Interviewer: How does the starting design, a 69-residue minibinder, sit on its target, a phage gp6-like head-tail connector protein?

Target: MLLPVILEKPTTLAVSLEDTKKHLDVFGFNDDDNQITDIIQAATQNLEKTLNLTLNKTKFFQYFKTFENVLRLSIFPIINIEKITYRNENNEEQTLDKNSYQLIETINGSYVCVKGHRPKTNNEIDAIKIFFYGGYEGDDIPPSLKAAMLLHIGSLYEHREDLSNTKPISTDAYNALIWPYRRPKV

Starting binder: SIYIKNAKGYKKMNREEAIKEIEKVLKEAEESGNNPSEAKIIVATLMGMDPEKDFTKEEIKKLLKILKQ

A model of the two together, with the target as the first chain:
Amino acid sequence: MLLPVILEKPTTLAVSLEDTKKHLDVFGFNDDDNQITDIIQAATQNLEKTLNLTLNKTKFFQYFKTFENVLRLSIFPIINIEKITYRNENNEEQTLDKNSYQLIETINGSYVCVKGHRPKTNNEIDAIKIFFYGGYEGDDIPPSLKAAMLLHIGSLYEHREDLSNTKPISTDAYNALIWPYRRPKV
Amino acid sequence: SIYIKNAKGYKKMNREEAIKEIEKVLKEAEESGNNPSEAKIIVATLMGMDPEKDFTKEEIKKLLKILKQ
């Protein structure tokens, strides 16, 4: 299985700088804005790794060899599939009709399957590209995950002068906020 | 919960709706010769199995019968 490739990185923060500053009670104070931005990014990446999910809307593609089985995307959640391309038996690039496939999201992951006739590919490990958006649209990030990030950001900001002693956030409140979004690893 | 996203939109299914969808897809596959990949994903999810495993159409039907008991 080839790892997904980032095509377009997110341009916005999962929790806005303005909302974060209100939470930290530093609204109207701009001297720490760069440091707070770095802290937001750190808390976001930590939560993404903890839950094995994408928070900010990001564009990816992922390689597959054939359409003979269902195609599991390594990213969760999936917003939509932009397009699917493949190389046929003559090494010519083709694009699947959008009505010929569907995305099915389950607790086990997100799967793409072709409805009806399955095209043949050149059977190379990179024959198929699925282009998709992962993460959450705009303000659709669950409020409990935003609250968990703000809790973590608050801790990092409070101890910003002692950053040489970096510990993972692990409190009962943080864990309770993120617990509903854990997925079984099968 | 199981979610289907396609060009027509978004659909969330509970267990009873998922069973009906499996039956619909299997019937369509028999009539048209299409492969029942959607039914495989739904059945495997409800049974706690890996959707990427090889399942025959006959195995999907057997598992569906168990789900309806």

Designer: Its first strand pairs with a target strand, with binder Y3 and K5 making backbone hydrogen bonds to target E105 and L103. Its second helix sets I41 against target V70, I104, Y111 and C113, a largely hydrophobic patch. All structures and outcomes here are computed, not measured.

Interviewer: That is our template, the best design so far. What does changing binder E to D at position 38 do?

Designer: It comes out behind in the prediction. Binder E38 hydrogen-bonds to target Q102 and touches I104, but the variant has no reliable placement. Perhaps aspartate holds its charge too close to the helix.

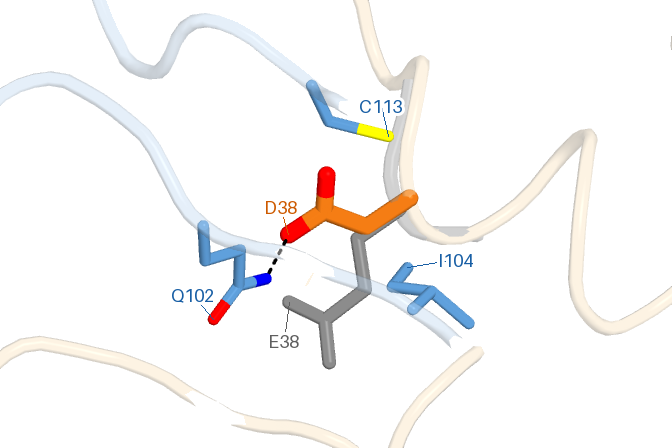
E to D at position 38 near target Q102 and I104, with the old side chain gray, the new orange and target residues blue. These views use one predicted model apiece and draw its polar contacts as dashes; some don't hold up in repeat predictions, and the text doesn't count them.

Interviewer: What about K to Q at position 5, S to E at 37 and I to F at 41?

Designer: They are predicted to weaken binding greatly, leaving no dependable pose. Glutamine cannot keep binder K5's salt bridge to target E105, and the larger helix residues may crowd the interface.

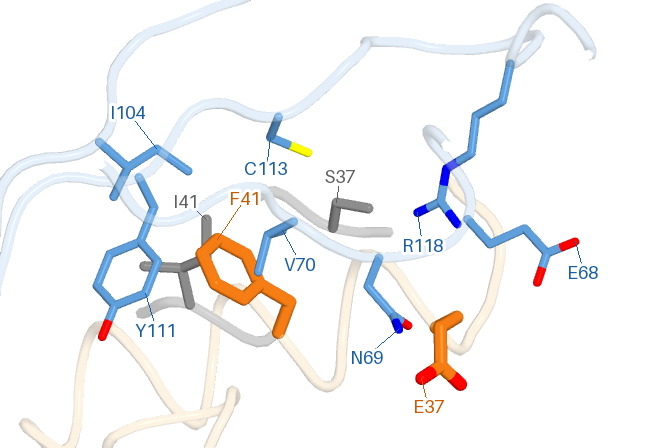
I to F at 41 and S to E at 37, near target V70, C113 and R118.

Interviewer: And N to P at position 35 with I to V at 41?

Designer: The pair comes out ahead in the prediction and becomes the template. Binder P35 hydrogen-bonds to target R118 through its backbone, while binder V41 keeps the hydrophobic patch except C113. Either change could be responsible.

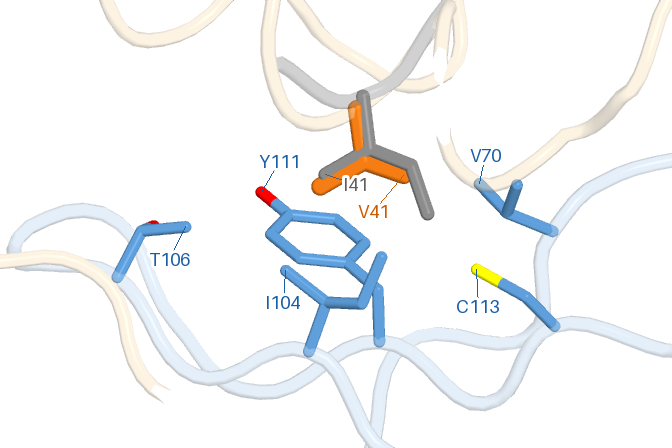
I to V at 41, among target V70, I104, Y111 and C113.

Interviewer: S to T at position 1, K to M at 5 and N to S at 6?

Designer: This trial falls far behind, with no trustworthy predicted pose. Losing binder K5's charge, or binder N6's hydrogen bond to target Q102, may contribute.

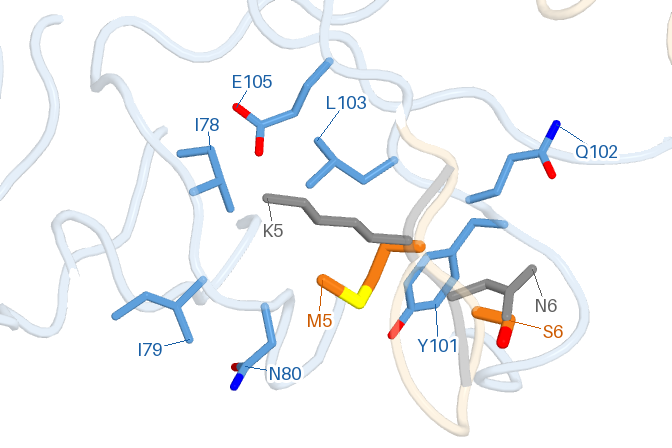
K to M at 5 and N to S at 6, beside target Q102, L103 and E105.

Interviewer: How about N to G at position 6, S to R at 37 and E to S at 38?

Designer: Predicted binding weakens. Binder R37 reaches target V70 and R118, and binder S38 hydrogen-bonds to target Q102, but binder positions 4 and 6 both let go of Q102.

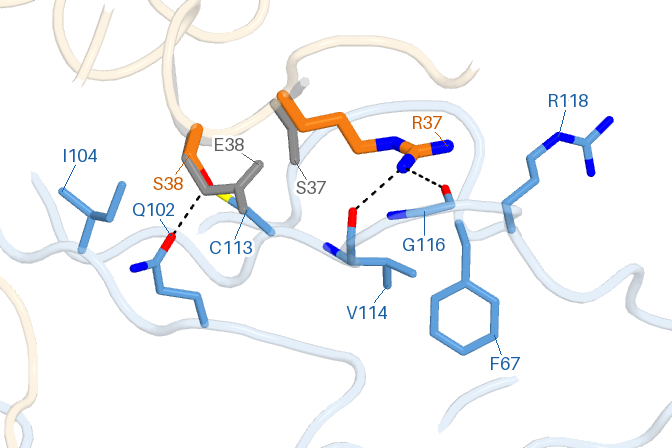
S to R at 37 and E to S at 38, near target Q102 and R118.

Interviewer: I to L at position 4, A to I at 7 and E to F at 38?

Designer: The prediction puts them far behind and cannot place the binder reliably. Phenylalanine may be too bulky where binder E38 meets target Q102, I104 and C113.

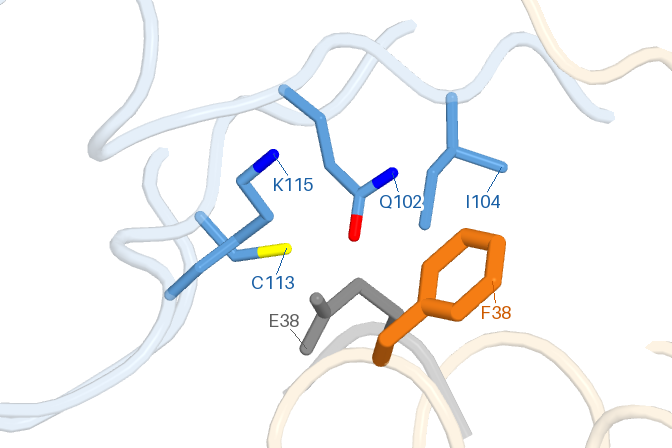
E to F at 38, near target Q102, I104 and C113.

Interviewer: Take N to Q at position 6, K to Y at 8 and V to Y at 41.

Designer: Binding is predicted to weaken sharply, and the pose is uncertain. Tyrosine may not fit binder V41's place against target V70, I104 and Y111, though that change isn't isolated.

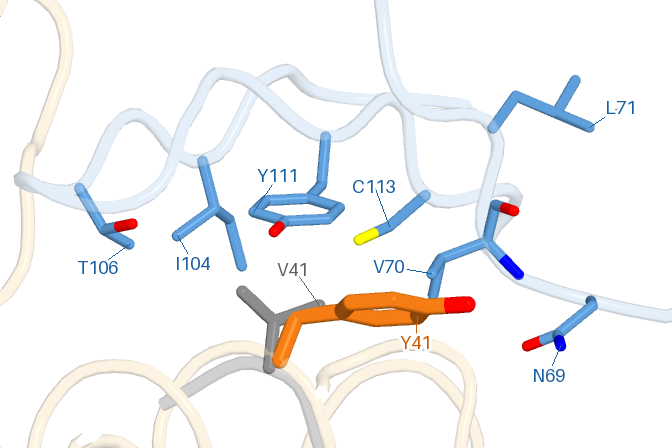
V to Y at 41, overlaid on the template's pose near target V70, I104 and Y111.

Interviewer: What about E to S at position 38 alone?

Designer: It is predicted to strengthen binding and is carried forward. Binder S38 keeps touching target I104 and C113 and turns the Q102 contact into a hydrogen bond. Binder S37 gains one to the backbone of target V114. Since aspartate lost ground, small size and neutrality together seem to suit this spot.

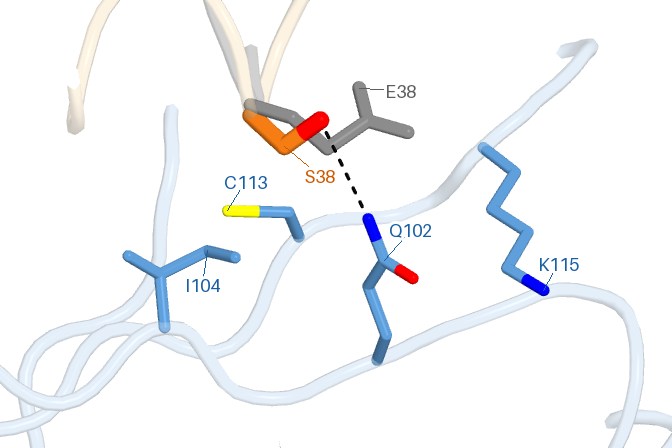
E to S at 38, beside target Q102, I104 and C113.

Interviewer: Y to D at position 3, N to Q at 6 and P to K at 35?

Designer: They come out far behind in the prediction. The strand pairing survives, but binder D3 lies near negative target E105, and binder K35 near positive target R118. Repulsion is a likely cause.

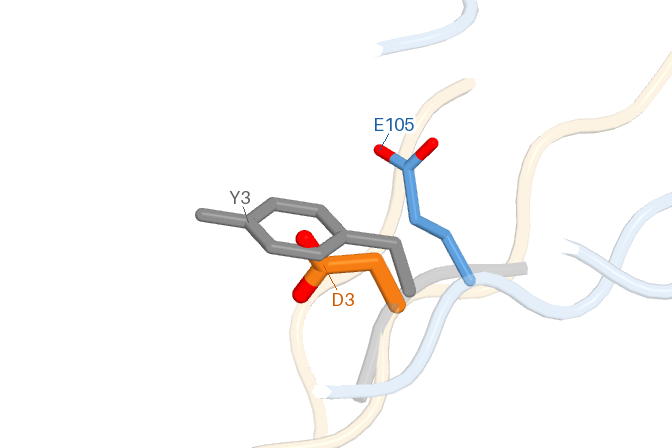
Y to D at 3, beside target E105.

Interviewer: And Y to F at position 3, K to Q at 5 and S to K at 37?

Designer: Predicted binding is much weaker, with no settled pose. The salt bridge to target E105 is again unavailable, and lysine brings positive charge where binder S37 hydrogen-bonds to target R118.

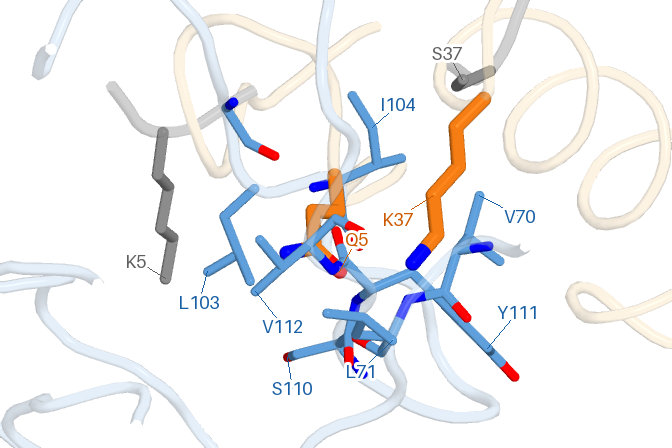
K to Q at 5 and S to K at 37, overlaid on the template's pose with target V70 and L103.

Interviewer: N to V at position 34, S to E at 38 and P to V at 51?

Designer: This set lands far behind, without a credible predicted placement. It undoes the favorable serine, and may also disturb how the binder's loops meet target G116 and Y111.

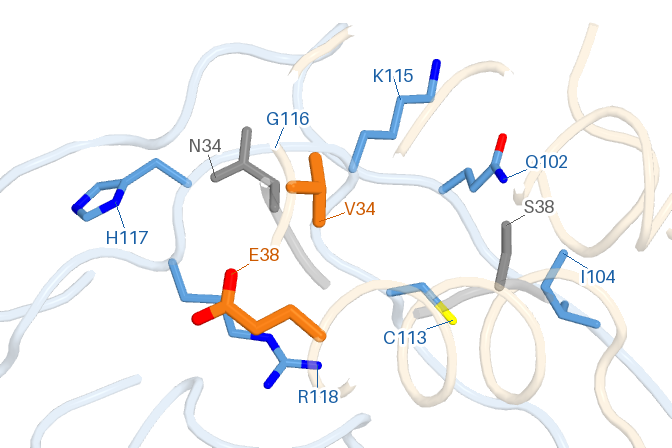
S to E at 38 and N to V at 34, overlaid on the template's pose near target Q102 and G116.

Interviewer: How do E to L at position 21 and P to I at 51 fare?

Designer: They are predicted to weaken binding substantially. Binder I51 still touches target Y111, but target I104 loses binder I4 and I42, and target R72 loses binder E52, suggesting a shifted fit.

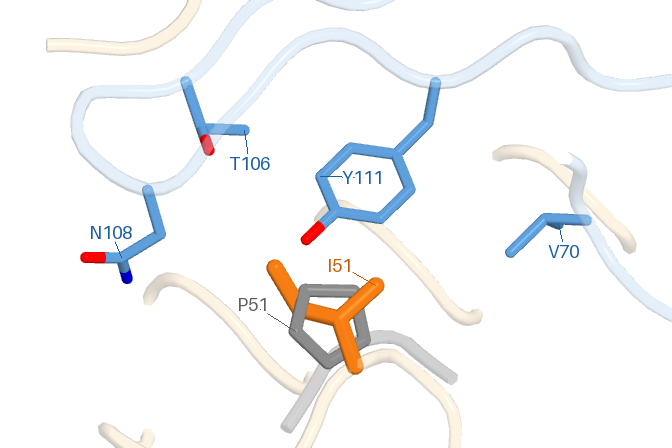
P to I at 51, near target T106 and Y111.

Interviewer: Y to A at position 3, P to M at 35 and V to L at 41?

Designer: Far behind in the prediction. Binder M35 only grazes target R118, and binder L41 loses target V70. The serine hydrogen bonds to target V114 and Q102 vanish too, as though the helix is displaced.

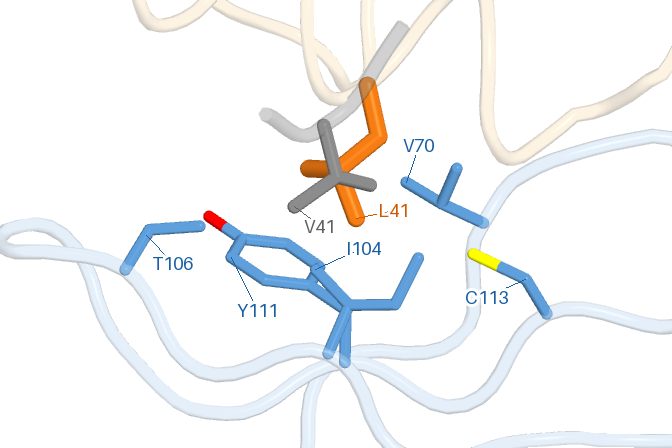
V to L at 41, among target V70, I104 and Y111.

Interviewer: What does K to D at position 40 do?

Designer: That single change greatly weakens predicted binding. Binder K40 hydrogen-bonds to target N69 and rests against V70. Aspartate, shorter and oppositely charged, makes no lasting contact.

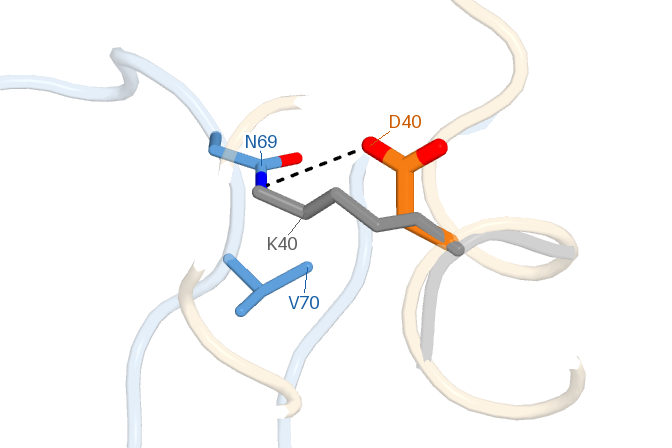
K to D at 40, near target N69 and V70.

Interviewer: And P to R at position 51?

Designer: It comes out far behind in the prediction. Arginine keeps target Y111 and adds a hydrogen bond to target N108. However, binder K40 leaves target V70 and nears positive R118, while binder E52 loses target R72. The new bond apparently cannot repay those costs.

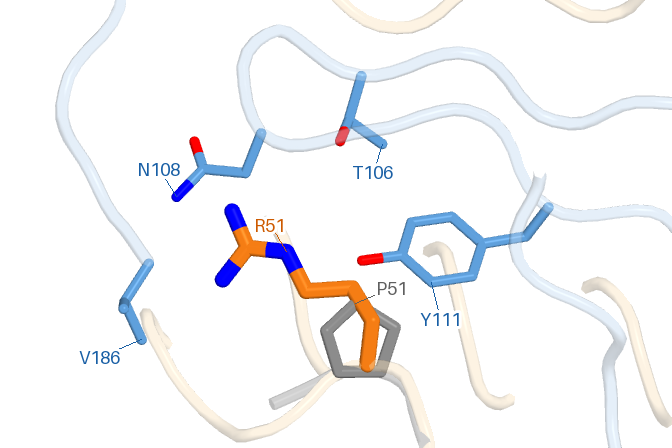
P to R at 51, beside target N108 and Y111.

Interviewer: I to V at position 4, Y to V at 10 and M to L at 13?

Designer: These are predicted to strengthen binding and join the template. Binder V4 touches target I104 just as isoleucine does, and the other two positions lie off the interface, so the contacts don't explain the gain.

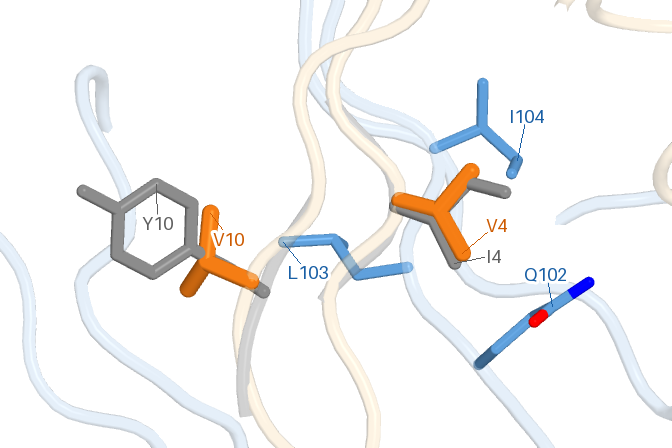
I to V at 4 and Y to V at 10, with target Q102, L103 and I104.

Interviewer: I to V at position 2, Y to V at 3 and E to L at 52?

Designer: The prediction is about level, so the template stays. Binder positions 3 and 52 keep their backbone hydrogen bonds. Binder L52 adds contact with target V70, while binder K5 loses some with target E105.

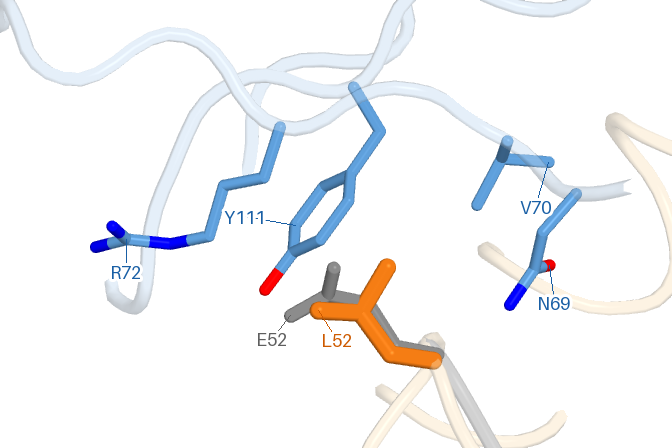
E to L at 52, near target N69, V70, R72 and Y111.

Interviewer: Which design is best overall?

Designer: The one carrying V4, V10, L13, P35, S38 and V41. It is far ahead of the start in the prediction, with a confidently modelled interface.

Its sequence: SIYVKNAKGVKKLNREEAIKEIEKVLKEAEESGNPPSSAKVIVATLMGMDPEKDFTKEEIKKLLKILKQ

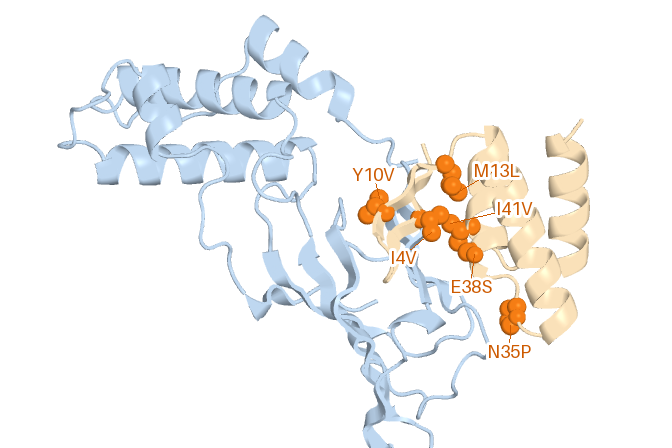
The final complex, with the target pale blue, the binder pale orange and side chains that differ from the start as orange spheres.

Interviewer: So what does this target want from a binder?

Designer: The predictions favor a strand paired with target L103 and E105, with binder K5 supplying a salt bridge. On the binder's helix they favor small, neutral hydrogen-bonding residues at 37 and 38, lysine at 40 reaching target N69, and compact valine at 41 on the hydrophobic patch. Binder prolines at 35 and 51 suit target R118 and Y111.

They disfavor acids at binder 38 and 40 and arginine at 51. Judging only from combined changes, they also disfavor aromatic bulk at binder 38 or 41, negative charge beside target E105, and positive charge beside target R118.